# Mutating an antibody Fv against a Thermosipho DUF370 domain-containing protein

The target is a DUF370 domain-containing protein from Thermosipho: MREVVKISNNLFIPRNRIIAILPVSSTVARKLRGMNKVGGKIVNMTFGGESKTILIMDSGHVFVLSKTLEEVDEALWS

The starting Fv, numbered sequentially along each chain: VH: QVQLVQSGAEVKKPGASVKVSCKAFGYTFTRSAMHWVRQAPGQGLEWVGWIIPKNGETRYAQKFQGRVTMTRDTSISTAYMELSRLRSDDTAVYYCARQPGYALGIFDSWGQGTMVTVSS VL: DIQMTQSPSSVSASVGDRVTIACQASQYVLFLVNWYQQRPGKAPQLLIYAAGILQSGVPSRFSGSGSGTDFTLTINSLQPEDFATYYCQQFYSLPLTFGGGTKLEIK

In silico complex, binder last:
Amino acid sequence: MREVVKISNNLFIPRNRIIAILPVSSTVARKLRGMNKVGGKIVNMTFGGESKTILIMDSGHVFVLSKTLEEVDEALWS
Amino acid sequence: QVQLVQSGAEVKKPGASVKVSCKAFGYTFTRSAMHWVRQAPGQGLEWVGWIIPKNGETRYAQKFQGRVTMTRDTSISTAYMELSRLRSDDTAVYYCARQPGYALGIFDSWGQGTMVTVSS
Amino acid sequence: DIQMTQSPSSVSASVGDRVTIACQASQYVLFLVNWYQQRPGKAPQLLIYAAGILQSGVPSRFSGSGSGTDFTLTINSLQPEDFATYYCQQFYSLPLTFGGGTKLEIK
Repeated sequence: MREVVKISNNLFIPRNRIIAILPVSSTVARKLRGMNKVGGKIVNMTFGGESKTILIMDSGHVFVLSKTLEEVDEALWS
Repeated sequence: QVQLVQSGAEVKKPGASVKVSCKAFGYTFTRSAMHWVRQAPGQGLEWVGWIIPKNGETRYAQKFQGRVTMTRDTSISTAYMELSRLRSDDTAVYYCARQPGYALGIFDSWGQGTMVTVSS
Repeated sequence: DIQMTQSPSSVSASVGDRVTIACQASQYVLFLVNWYQQRPGKAPQLLIYAAGILQSGVPSRFSGSGSGTDFTLTINSLQPEDFATYYCQQFYSLPLTFGGGTKLEIK
């Protein structure tokens, strides 16, 4: 059975489809703003909250989350 | 201190299989991903695939699908890569490489490499 | 698969020189490119991740930049220990792929 991870109340992802997570530093935030024009592969899942973590999928999709790197890491590996 | 220690060099004939081990030290084995990367003599790096030790799930590069099997034994913090139906162009150093738990899409620790030579 | 093309394939330079290595992705990869150094007979070591973020313990003479398809690694004031082969690697999608490498030789 494939493990599915609950990232947030409305985001459940198969664990093996997640390539990486990154914290949103000022450098990463600046790069994300510059990239938003390229297409619909950046998916905002902050629901009005502060952008804290990005999650990179095997499809090239990048999810922007309001959960901290530590919270997402715990969801992925606990 | 994170350390990955691999099994010794192997010499194989075409058509055989090889199984390389990678023992992990200094971190919680089940809270990271383990990748395998190979390097033919004088050549660049080629990703073979990964295993998630927590649940044993794997992803392989398409060119190895059907010939590679990655496994682990969490009781001894050891990952394995088995490559079957060996050919001469499988001659390479095979590295295990750790992607840390709060993974940054990076390989922050590498094993010393295992030379696999395939010759008739 | 995303192909990563490095240039030049080799470069000769003197201690103290500034060296720039280029990497081009065959498709858009955001900023999701890492750089590794491999000294002869050794495993690769991470230098830079996410295009421009220095790994802990890496000297500040190393820097990276780029986004989209075009990325560079720059070494300011080259040191004798910087003799190595350098690889870029994308982590935008699977399979993870590396550039062909750039061998840095001292004159």

All structures and binding effects here are computed predictions, and none has been measured.

## Round 1: H:R59H and H:Y102W

Heavy-chain H:R59 forms a salt bridge with target D58 and a hydrogen bond to the N16 backbone (target residues carry no prefix). H:Y102 lies against L69 and D73.

Histidine and tryptophan in their places leave predicted binding about level, so the starting Fv remains the working design. The pose shifts: H:H59 makes no lasting contact, while H:W102 reaches M1, R15, I18, I21, L76 and W77. The larger ring may offset the lost arginine contacts.

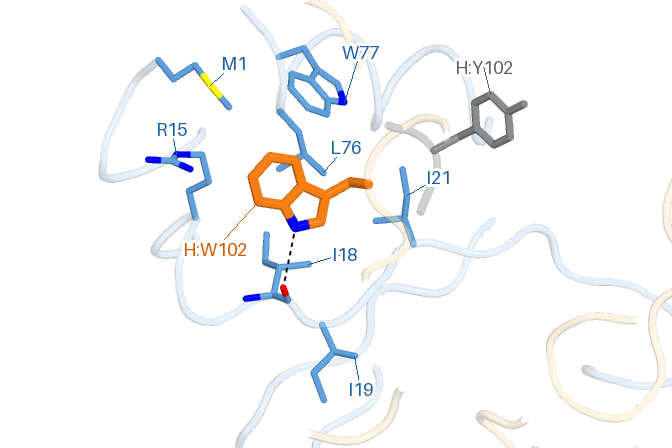
H:Y102W near R15, I21 and W77, with the old side chain gray, the new one orange and target residues blue. Here and below, any dashes link polar atoms that lie close in one sampled model; the text goes by what most predictions agree on, which may be fewer bonds.

## Round 2: H:Y102H and L:L30Y

H:Y102, beside L69 and D73, becomes histidine. Light-chain L:L30, touching M35 and V62, becomes tyrosine.

The pair is a predicted gain and joins the working design. H:H102 keeps the old contacts, while L:Y30 spans M35, V38 and G40. Broader coverage of that patch may help, though neither mutation is tested alone.

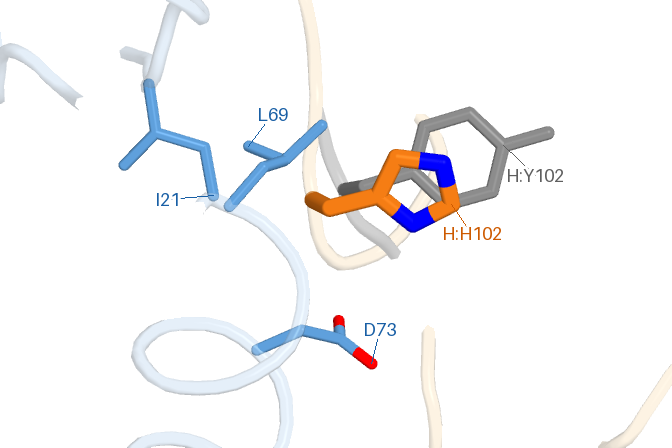
H:Y102H beside I21, L69 and D73.

## Round 3: H:R31Q, H:G101A and H:L104K

H:R31 pairs with acidic D73 and E74 and leans on W77. H:G101 grazes I21, D73 and W77, and H:L104 rests on L22 and P23.

The variant comes out far behind in the prediction, with no reliable pose. Removing salt bridges, crowding the glycine site or putting charge against nonpolar residues could each contribute.

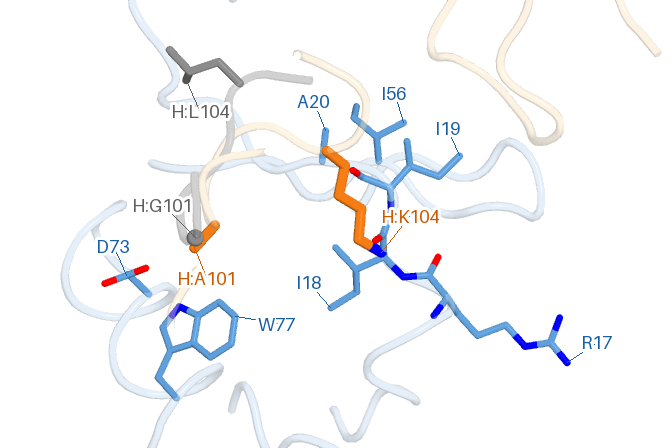
H:L104K and H:G101A overlaid on the earlier pose, near A20, I56, D73 and W77.

## Round 4: H:W50L and L:L94V

Both mutations shrink side chains that touch I19, and H:W50 also meets N16.

The result is a large predicted loss. The Fv cannot be placed with confidence, so poorer packing around I19 is only a possible cause.

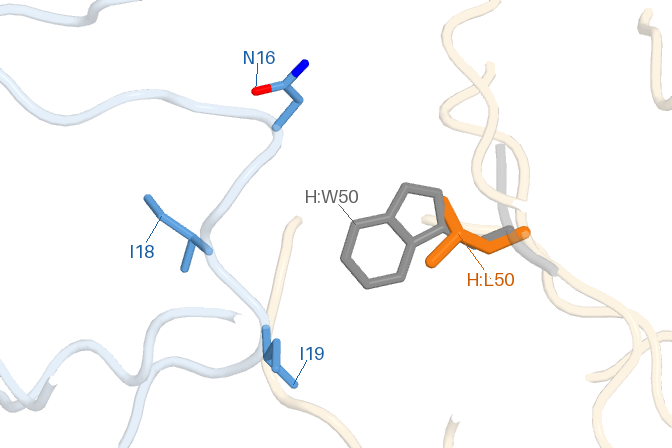
H:W50L beside N16, I18 and I19.

## Round 5: H:R59N and H:G105E

Asparagine replaces H:R59, the partner of N16 and D58. Glutamate replaces H:G105, which just brushes A20.

This is a much poorer predicted binder. In a shifted pose, H:N59 has no stable partner and H:E105 scarcely reaches R15. Since round 1 tolerates losing the arginine, suspicion falls on adding bulk and charge near nonpolar A20.

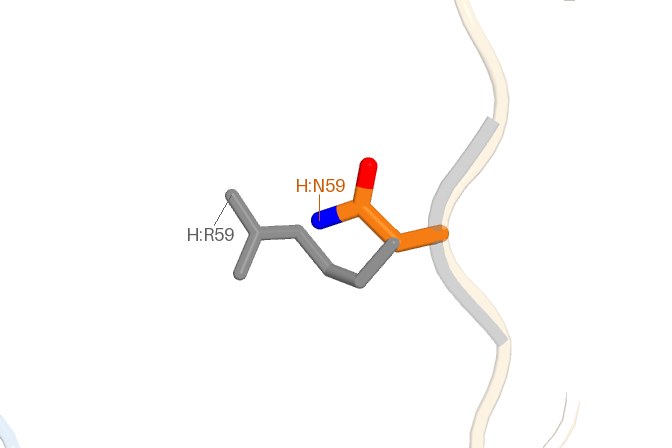
H:R59N, with the old binder overlaid on the new pose and no target residue close enough to draw.

## Round 6: H:R31W, L:Y30T and L:Y92N

H:R31 engages D73, E74 and W77, L:Y30 covers M35, V38 and G40, and L:Y92 touches G60.

Together the mutations bring a large predicted loss and no trustworthy pose. Tryptophan cannot form salt bridges, and the small polar replacements probably cover less surface than the tyrosines.

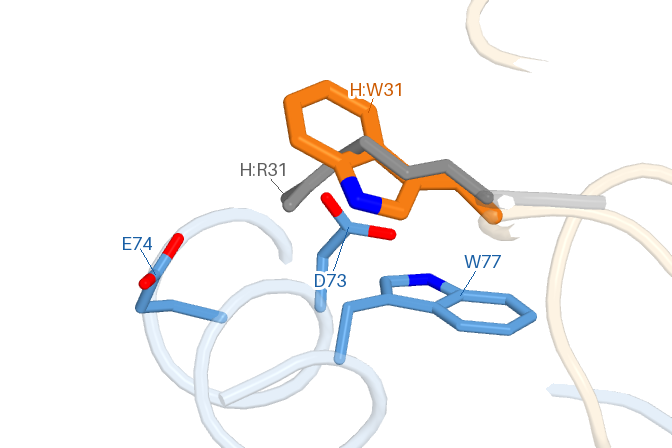
H:R31W overlaid on the earlier pose, near D73, E74 and W77.

## Round 7: H:W50L and L:F31D

H:W50 sits against N16 and I19, and L:F31 against target K31 and L32.

The prediction puts this variant far behind and leaves its pose uncertain. Aspartate might pair with K31, but seems ill suited to the otherwise largely nonpolar patch. H:W50L, shared with round 4, is also suspect.

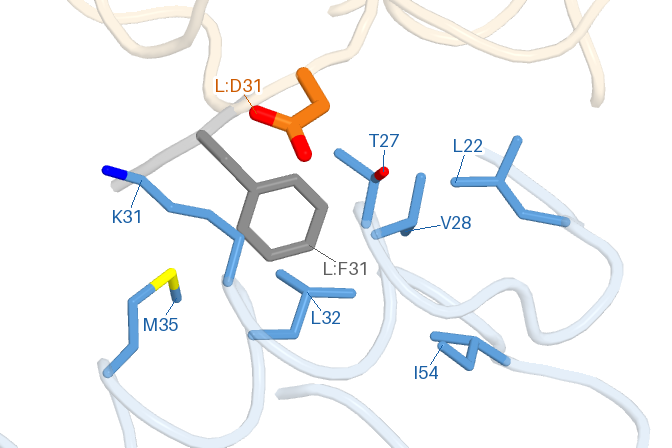
L:F31D among target L22, V28, K31, L32, M35 and I54.

## Round 8: H:A33I and H:L104I

Isoleucine replaces both H:A33, which has no consistent target contact, and H:L104, which touches L22 and P23.

The variant is a better predicted binder and becomes the working design. H:I33 reaches W77, while H:I104 keeps only P23. The added hydrophobic contact is a plausible cause, although reshaping H:104 may matter too.

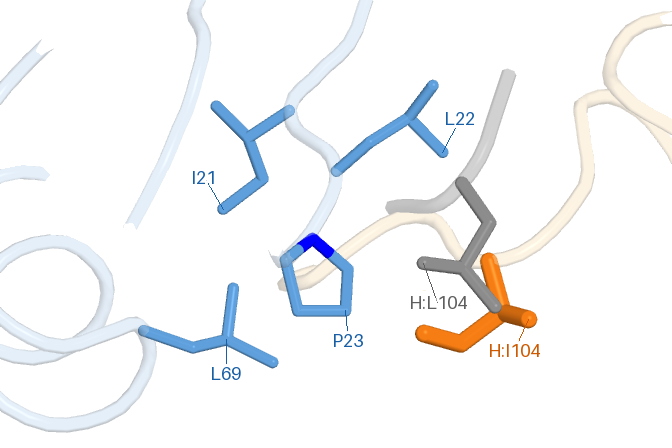
H:L104I near I21, L22, P23 and L69.

## Round 9: H:I104M, L:Y28T and L:F31L

H:I104 touches P23, L:Y28 skims V38, and L:F31 nestles against target K31, L32 and I54.

A large predicted loss follows, without a dependable pose. Hydrophobicity alone may be insufficient at L:31 or H:104, but the effects cannot be separated.

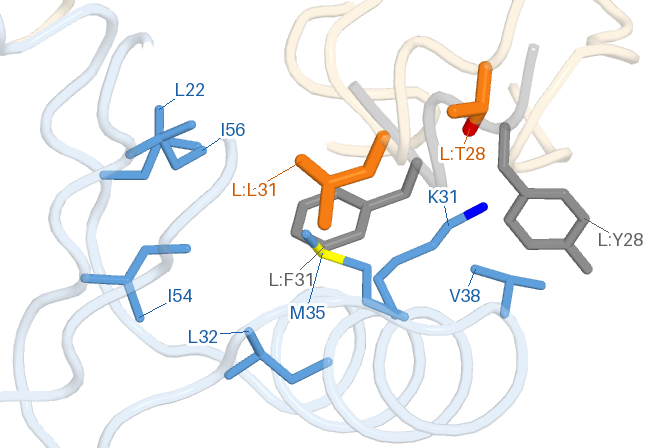
L:F31L and L:Y28T near target K31, L32, V38 and I54.

## Round 10: H:R31L and H:I52R

H:R31 now forms a salt bridge with D73 and a hydrogen bond to the W77 backbone. H:I52 lies against R15 and N16.

This pair makes a far poorer predicted binder whose placement is unresolved. Charge is a likely reason, since one arginine leaves an acidic partner while another arrives beside positive R15.

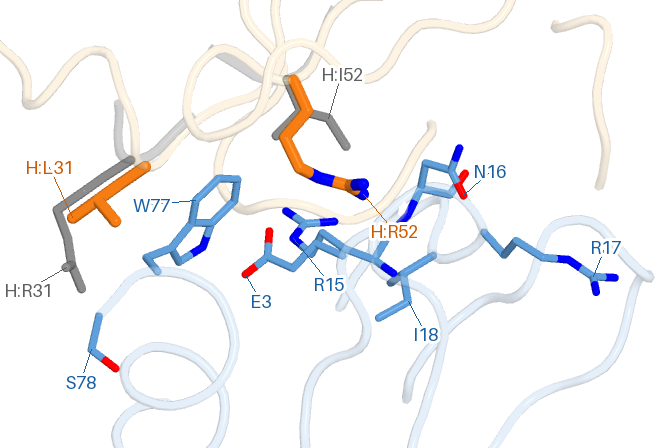
H:R31L and H:I52R overlaid on the earlier pose, near E3, R15, N16 and W77.

## Round 11: H:W50Y and H:R59K

H:W50 contacts N16 and I19, and H:R59 holds N16 and D58. Each mutation preserves the side chain's chemical class.

The variant falls far behind in the prediction. Neither new residue keeps hold of the target, and H:I52 loses R15 and N16. The smaller ring may support the surrounding loops less well.

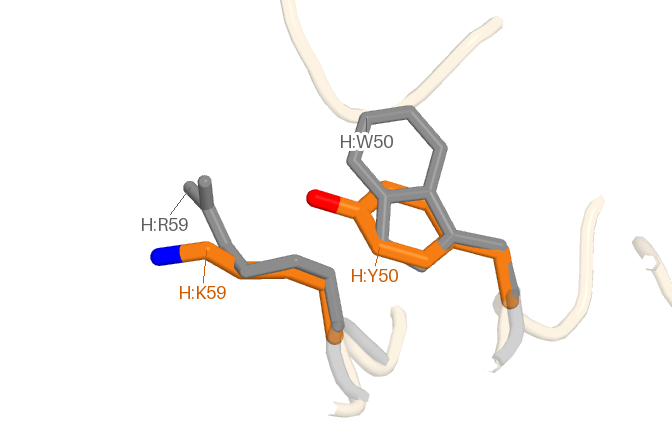
H:R59K and H:W50Y, with the old binder overlaid on the new pose and no target residue within drawing range.

## Round 12: L:Y30F and L:F91W

L:Y30 covers M35, V38 and G40, while L:F91 meets A20 and I56.

Predicted binding is essentially unchanged, and the working design stays. The pose shifts, placing L:F30 on M35, I56 and G60, and L:W91 on A20 and L22. New heavy-chain contacts with M1 may balance losses such as the H:R31 salt bridge to D73.

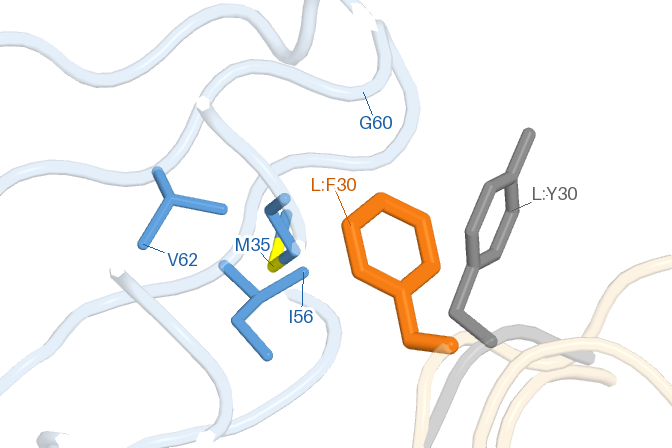
L:Y30F near M35, I56, G60 and V62, with the old binder overlaid on the new pose.

## Round 13: H:I52Y and L:I53Y

Tyrosine replaces H:I52, next to R15 and N16, and L:I53, next to T27.

The predicted loss is large, and no convincing pose emerges. Either ring may be too bulky for its site.

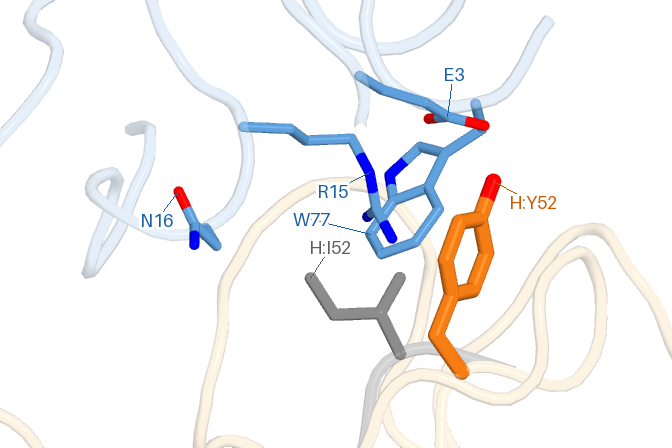
H:I52Y near E3, R15, N16 and W77.

## Round 14: H:H102Y, H:G105P and H:F107L

H:H102 touches and hydrogen-bonds to D73. Neither H:G105 nor H:F107 has a persistent target contact.

The variant comes out ahead in the prediction and becomes the working design. In a shifted pose, the restored H:Y102 meets M1, R15, L76 and W77, and H:P105 covers A20 and L22. H:L107 stays off the target. H:A103 gains a backbone hydrogen bond with I21, while H:I33 loses W77 and H:R31 its bridge to D73. Proline may stiffen the loop while adding nonpolar contact, but its contribution is not isolated.

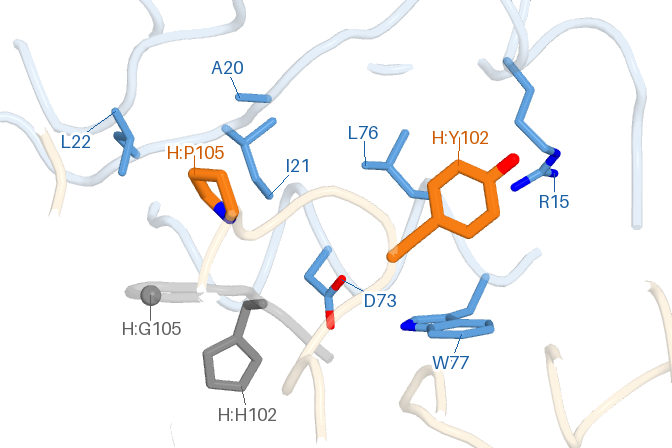
H:H102Y and H:G105P near R15, A20, L22 and W77, with the old binder overlaid on the new pose.

## Round 15: H:I52F and H:Y102R

H:I52 and H:Y102 both touch M1 and W77, and the tyrosine also meets R15 and L76.

The result is a much poorer predicted binder. Both positions lose M1, and H:R102 brings positive charge close to R15. Repulsion and lost packing may outweigh its new hydrogen bond to the L76 backbone.

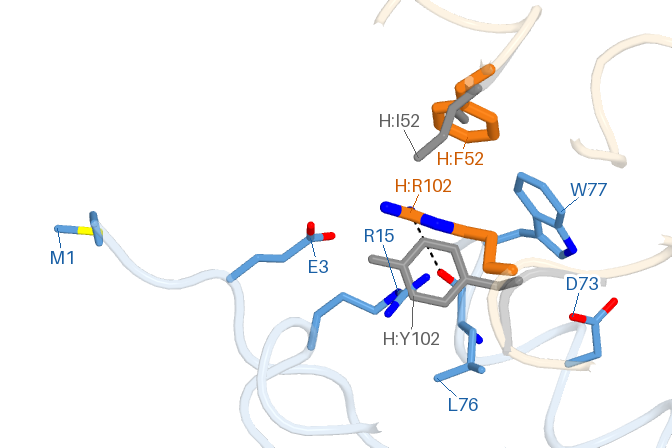
H:Y102R and H:I52F near M1, R15, L76 and W77.

## The final design

The round 14 design is the best overall, a far better predicted binder than the start, with a confidently modelled interface. It carries H:A33I, H:L104I, H:G105P, H:F107L and L:L30Y.

Its sequence: VH: QVQLVQSGAEVKKPGASVKVSCKAFGYTFTRSIMHWVRQAPGQGLEWVGWIIPKNGETRYAQKFQGRVTMTRDTSISTAYMELSRLRSDDTAVYYCARQPGYAIPILDSWGQGTMVTVSS VL: DIQMTQSPSSVSASVGDRVTIACQASQYVYFLVNWYQQRPGKAPQLLIYAAGILQSGVPSRFSGSGSGTDFTLTINSLQPEDFATYYCQQFYSLPLTFGGGTKLEIK

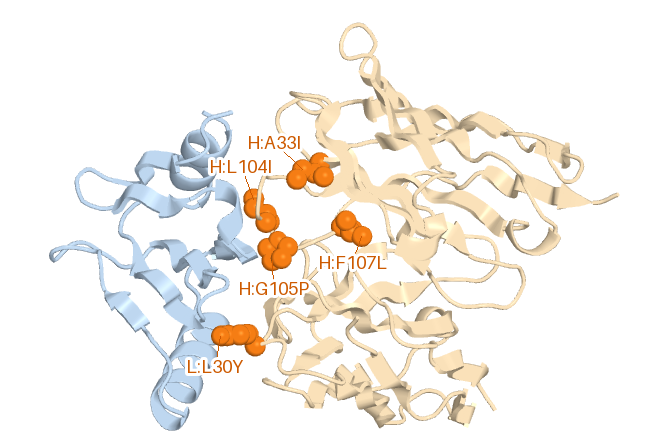
The final complex, with the target pale blue, the binder pale orange and side chains that differ from the start as orange spheres.

## What this target wants

The predictions favor a nonpolar heavy-chain loop along target A20 to L22, formed by H:A103, H:I104 and H:P105, with a backbone hydrogen bond to I21. Around W77, they favor an aromatic ring at H:102, isoleucine at H:52 and arginine at H:31, which pairs with E74. In the light chain, they favor rings at L:30 and L:31 against the M35 patch.

Variants fare poorly when they add positive charge near R15, put charge at H:104, H:105 or L:31, enlarge H:I52, or replace H:R31 or H:W50. That tryptophan has no target contact in the final model, so its role may be structural. Because every round combines mutations, these preferences for single positions remain inferences.